How can a small protein satisfy both the exposed backbone of a strand edge and the mix of greasy and charged side chains on the helices beside it? That is the problem posed by this site on signal transduction protein TRAP from Aliicoccus persicus.

Target sequence: MYAVNGSLTAVDGKVEELKGYLLDASEHMNDVENCYCYLVGENEDDPNSVYIVEIWEDKTAHEASLQLDVFRDLIEKAKPIIAGMDNFPTVNVIGGKLIGR

Starting minibinder, 84 residues: SEEERRRRIIEKARRVKRELERLLRERGVKKFTVEIKFSGEDISVEVRALRGGRELVARIGMDLESSNEGAIQLILLLFTDENQ

Backbone model:
């Protein structure tokens, strides 16, 4: 499994709208077989950013996800209110517990 | 060694910087910067450009093992014309 962590920083005053777009996208990930986890979160020490934790079957599955129509539609909607992006080093998952319930 | 590992990460960061510069130019982005940034032991590649009068900033955290293809694709989507 291949884990991807990052954040998107919203234009001032737009973080709740950005969260909404990302939460909507996360629901569509239920239909993406090679996506095992797509979590949308926040950090009170960085309140204008939305954090995303992703787990994919492999690197190829993650790269292919960027070409999905639902992802491209998300980016077109969110792009005017995105002021920044941080991509953290990726992780090859070697074990652990996955949230099931 | 730790010094050798850090040197290899910096070499990788230079390759990522060159690739981003090439791709951004190919996509018609006229005014941008791509810089390698150091913060303590952390090394990143940072892209800045104006979009609609507002600065857009993207950062890729660097290590030896991570693939950067996904991050590069996302940067291109954010920094270039949405019409494909």
């Amino acid at each position: 499994m291949y884990a991807v962590n990052g954040s998107l920083t919203a234009v001032d005053g737009k973080v709740e709208e950005l969260k909404g777009y990302l939460l909507d996208a996360s629901e569509h990930m239920n239909d993406v077989e090679n996506c095992y986890c797509y979590l949308v979160g926040e950090n009170e020490d960085d309140p204008n950013s939305v954090y995303i934790v992703e787990i994919w079957e492999d690197k190829t599955a993650h790269e292919a996800s960027l070409q999905l129509d639902v992802f491209r539609d998300l980016i077109e909607k969110a792009k005017p209110i995105i002021a920044g992006m941080d991509n953290f080093p990726t992780v090859n998952v070697i074990g652990g517990k996955l949230i099931g319930r | 060694s730790e010094e050798e590992r850090r040197r290899r990460i910096i070499e990788k960061a230079r390759r990522v910087k060159r690739e981003l510069e090439r791709l951004l130019r190919e996509r018609g982005v006229k005014k941008f910067t791509v810089e390698i940034k150091f913060s303590g032991e952390d090394i990143s590649v940072e892209v800045r450009a104006l979009r609609g009068g507002r600065e857009l900033v993207a950062r890729i955290g660097m290590d030896l093992e991570s693939s950067n293809e996904g991050a590069i694709q996302l940067i291109l989507l954010l920094f270039t014309d949405e019409n494909q």

All structures and binding effects here are computed predictions, not measurements. Each design alters the parent sequence, the best so far, and only an improvement is carried forward. Residues belong to the binder unless marked as the target's.

What does L78R do to a helix position where leucine rests against target M85?

Result: A large predicted loss. The model cannot place the binder reliably, so the new contacts are unknown. Arginine probably brings an unpartnered charge into a hydrophobic patch.

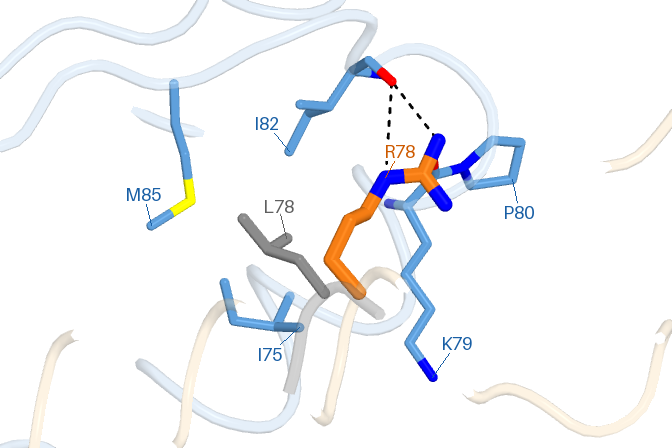
L78R near target I75, I82 and M85, with the old side chain gray, the new one orange and target residues blue. The close-ups each come from a single predicted structure, whose polar contacts are dashed; a bond that most other predictions lack is treated as absent in the text.

Strand residue L56 lies against target I82 and A83, and loop residue D63 against target P89. How does L56F/D63N fare?

Result: It ranks worse. F56 adds target G84 and N63 keeps its contact, but S66 loses a hydrogen bond to target T90 and L78 leaves target M85. These losses may outweigh the added packing, though neither replacement can be singled out.

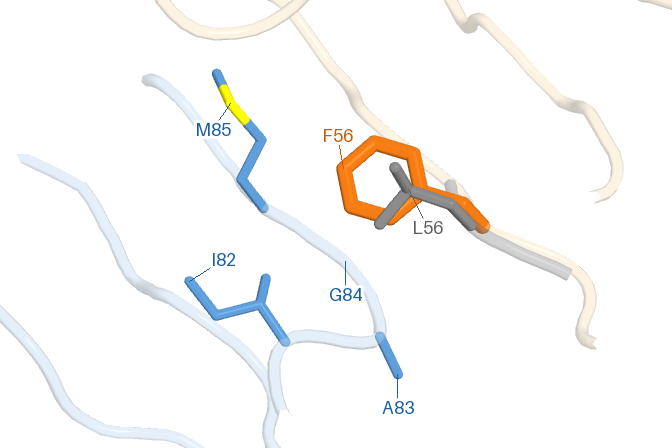
L56F beside target I82, A83, G84 and M85.

Loop residue E65 has no lasting contact, while helix residue L77 touches target F71 and hydrogen-bonds through its backbone to target K79. What follows from E65Q/L77M?

Result: A predicted gain, and both replacements enter the parent sequence. Q65 hydrogen-bonds to the backbone of target T90, and M77 extends leucine's contacts to target I75. S67 also bonds to target E63, and L74 meets target F71. Either the new amide or methionine's flexible reach could be responsible.

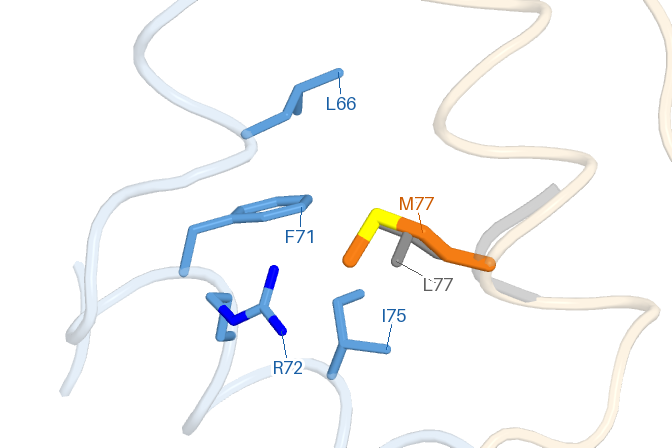
L77M among target L66, F71, R72 and I75.

Does R54H matter, given that this strand arginine leans on target V11?

Result: Predicted binding is essentially unchanged, so R54 stays. Histidine makes no persistent contact, suggesting that this peripheral interaction contributes little.

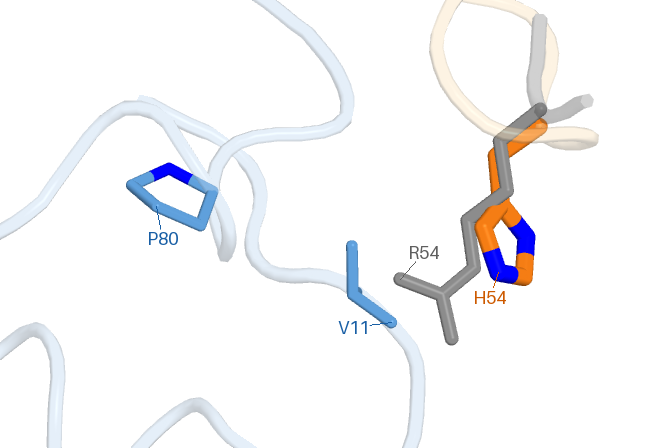
R54H with target V11 and P80.

Strand residue A58 and helix residue L74 both touch target M85, and L74 also meets target F71. What is the effect of A58I/L74F?

Result: The design is a far poorer predicted binder. I58 keeps its contact and F74 adds target L8, L66 and I75, but M77 loses target F71 and L78 loses target M85. Extra bulk from either replacement may push the helix out of place.

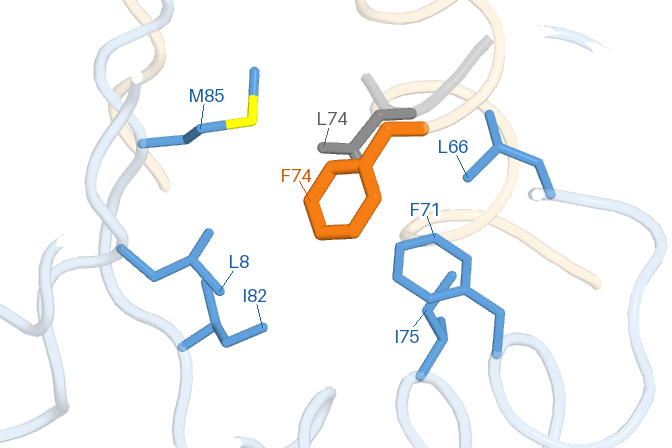
L74F amid target L8, L66, F71, I75 and M85.

D63 sits against the ring of target P89. What happens with D63I?

Result: The predicted effect is negative. Isoleucine still touches the proline, but Q65 and S66 lose their hydrogen bonds to target T90. Aspartate probably helps hold the loop in the shape those bonds need.

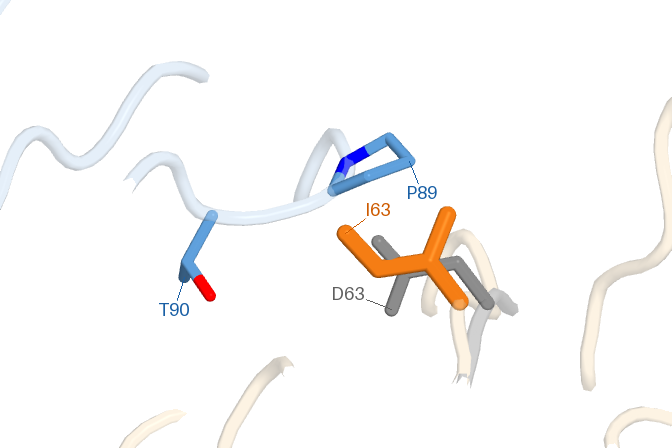
D63I next to target P89 and T90.

S66 hydrogen-bonds to both backbone and side chain of target T90, whereas loop residue D81 only grazes target K79. Where does S66A/D81N rank?

Result: Worse than the parent sequence. A66 merely brushes target Y2, K59 and T90, and N81 remains marginal. D63 gains bonds to target T90 and Q65 to target K59, which S67 no longer touches. The missing hydroxyl is the likelier cause, although it is not tested alone.

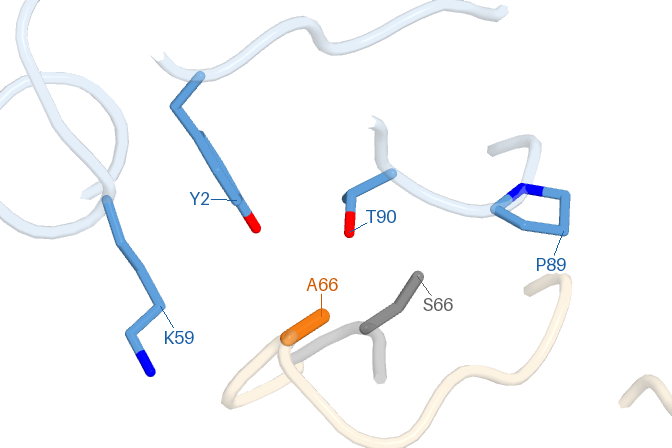
S66A with target Y2, K59, P89 and T90.

Strand residue E55 scarcely reaches target A83. What does E55L change?

Result: The predicted effect is neutral, and the replacement is not kept. Leucine makes equally faint contact, so it presumably finds little target surface to bury.

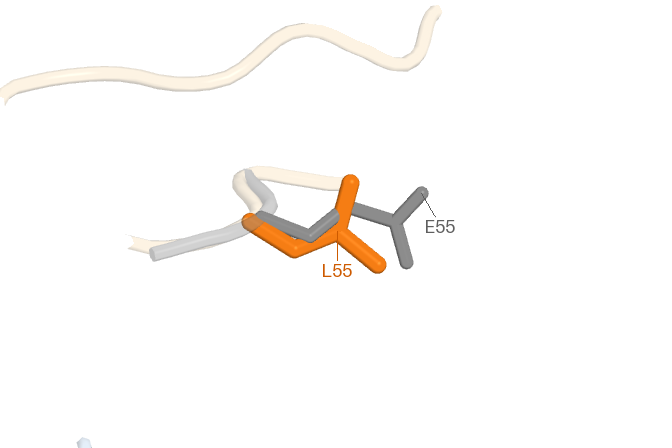
E55L, with no target residue near enough to draw.

With L56 against target I82 and A83, and L74 against target F71 and M85, how does L56F/L74M perform?

Result: It is predicted to diminish binding. F56 adds target G84, while M74 and L78 both reach target I75, so the contacts do not explain the loss. L56F appears in both this design and an earlier poorer one, but never alone.

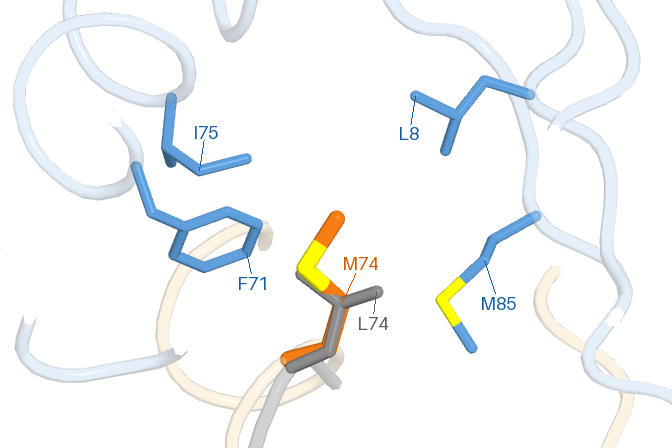
L74M near target L8, F71, I75 and M85.

S66 bonds to target T90, while its loop neighbour S67 touches target K59 and bonds to target E63. What comes of S66A/S67E?

Result: The predicted effect is strongly negative. E67 forms a salt bridge with target K59, but the bond to target E63 disappears, as do those from positions 65 and 66 to target T90. The ion pair apparently cannot replace this network, and target E63 may also repel the glutamate.

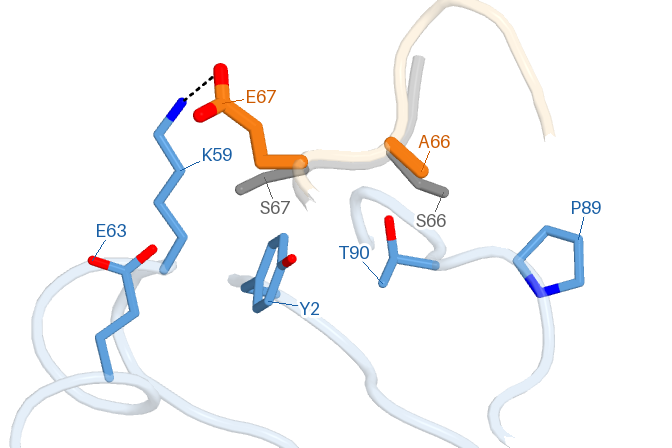
S66A/S67E beside target Y2, K59, E63 and T90.

L74 nestles against target F71 and M85. How does the site respond to L74K?

Result: The design ranks better and becomes the parent sequence. K74 keeps both contacts, adds target L66 and hydrogen-bonds to target N87, which also gains a bond from the backbone of R59. Lysine's carbon chain probably stands in for leucine while its tip finds a polar partner, outweighing contacts lost at A58, Q65 and S67.

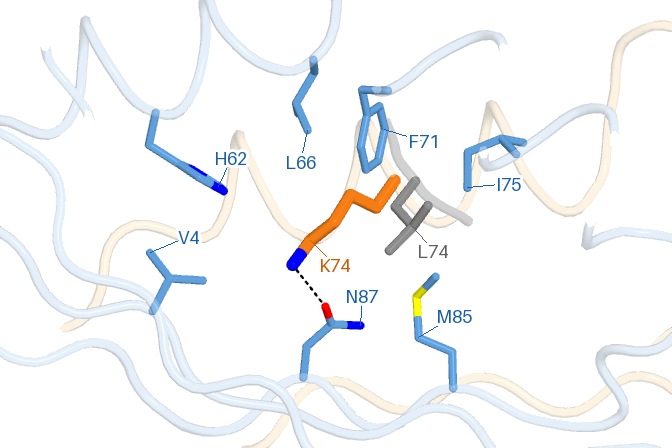
L74K among target L66, F71, M85 and N87.

R59 pairs its strand backbone with target M85 and N87 and forms a salt bridge with target D86. What does R59Y do?

Result: The ranking holds about level, and R59 remains. Tyrosine gives up the salt bridge but preserves the backbone bonds and still lies against target D86, suggesting that the charge is dispensable.

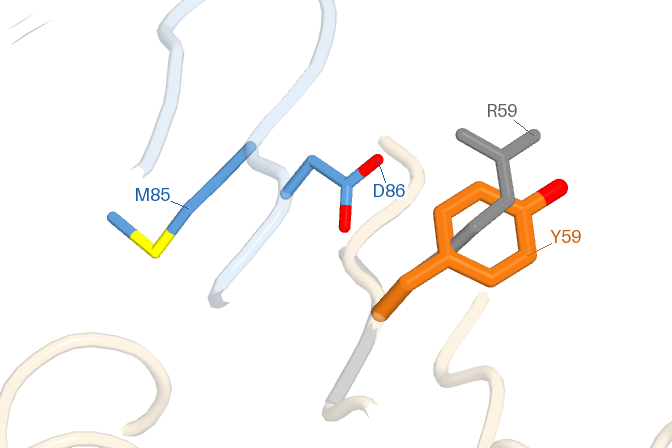
R59Y alongside target M85 and D86.

Strand residue G61 pairs with the backbone of target N87, and helix residue G70 skims target H62, E63 and L66. How does G61F/G70A compare?

Result: It is predicted to boost binding, and both replacements are kept. F61 retains the backbone pairing and covers target D86, F88 and P89, while A70 stays marginal. A58 and binder I75 now meet target M85, and Q65 regains target T90, though S67 leaves target K59. The ring's packing is the likeliest reason, but alanine may also steady the helix.

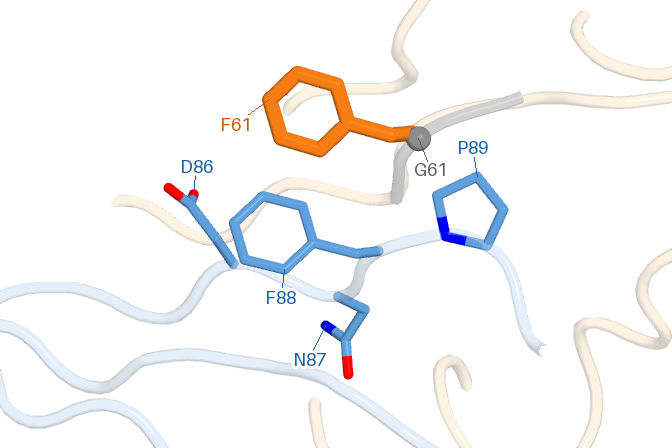
G61F with target D86, N87, F88 and P89.

Strand residue R51 touches target K79 and hydrogen-bonds to the backbone of target K79 and I82. What is predicted for R51L?

Result: No appreciable change, so the parent sequence stands. Leucine has no stable contact, but R54 now bonds to the backbone of target K79, P80 and I82, probably compensating.

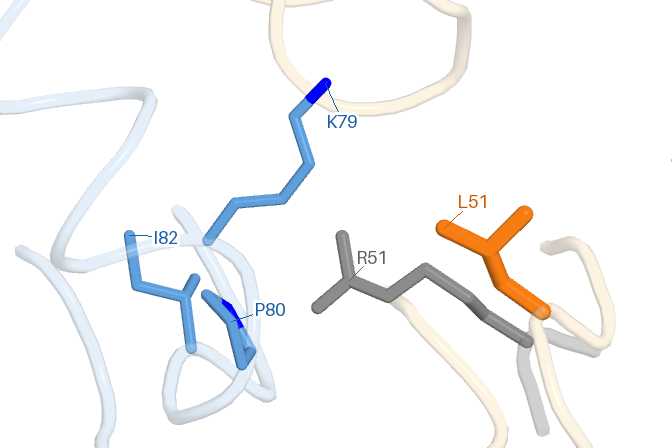
R51L near target K79, P80 and I82.

V57 pairs with the backbone of target A83 and M85, while K74 touches target L66, F71 and M85 and bonds to target N87. Does V57W/K74Q shift the ranking?

Result: It ranks about the same and is not adopted. W57 keeps the pairing and spreads over target T9 and A83 through D86. Q74 still bonds to target N87, but it and M77 lose target F71, and R59 loses a bond to target N87. Gains and losses may cancel.

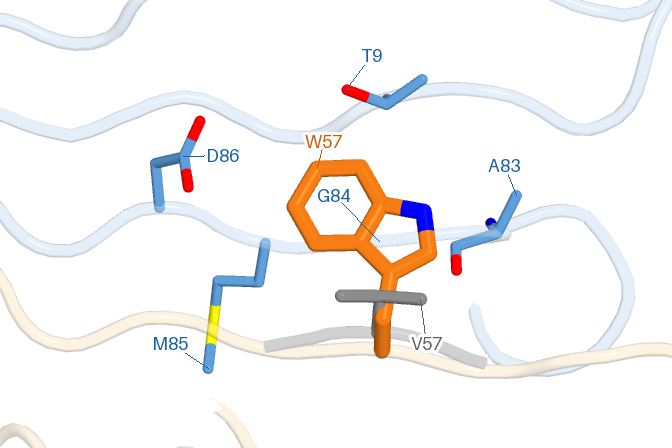
V57W beside target T9, A83, G84, M85 and D86.

Strand residue I60 hardly contacts target N87, the hydrogen-bond partner of K74. What about I60F/K74A?

Result: The design ranks far worse. F60 remains marginal, and A74 keeps only target M85. M77 loses target F71 and R59 a bond to target N87, although S67 and A70 pick up target E63. Removing lysine's packing and polar tip is a plausible cause, but F60 could also disturb the binder's fold.

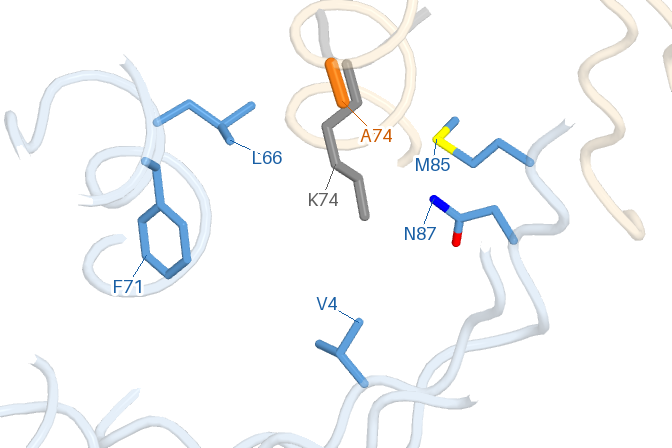
K74A among target V4, L66, F71, M85 and N87.

The best design carries E65Q/L77M, L74K and G61F/G70A, and is a far better predicted binder than the start, with a confidently modelled interface.

Final sequence: SEEERRRRIIEKARRVKRELERLLRERGVKKFTVEIKFSGEDISVEVRALRGGRELVARIFMDLQSSNEAAIQKILMLFTDENQ

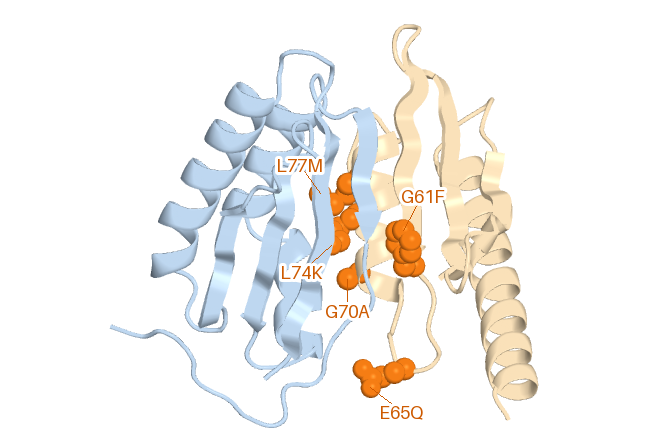
The final complex, with the target pale blue, the binder pale orange and side chains that differ from the start as orange spheres.

The predictions favor a binder strand whose positions 57, 59 and 61 pair with the backbone of target A83, M85 and N87. Side chains at 57 and 59 seem adaptable, while an aromatic ring at 61, tested together with A70, appears to suit target F88 and P89. On the helix, they favor a long side chain with a polar tip at 74, able to cross hydrophobic surface and reach target N87, and nonpolar residues at 77 and 78 against target F71, I75 and M85. In the loop, they favor aspartate at 63 and hydrogen-bonding side chains at 65 and 66 for target T90.

The replacements tried at 51, 54 and 55 make little predicted difference. The clearest things to avoid are arginine at 78 and isoleucine at 63. Paired replacements also caution against alanine at 66, phenylalanine at 56, and either a ring or a very short side chain at 74. Extra contacts alone do not ensure a predicted gain, so check what each replacement costs its neighbours.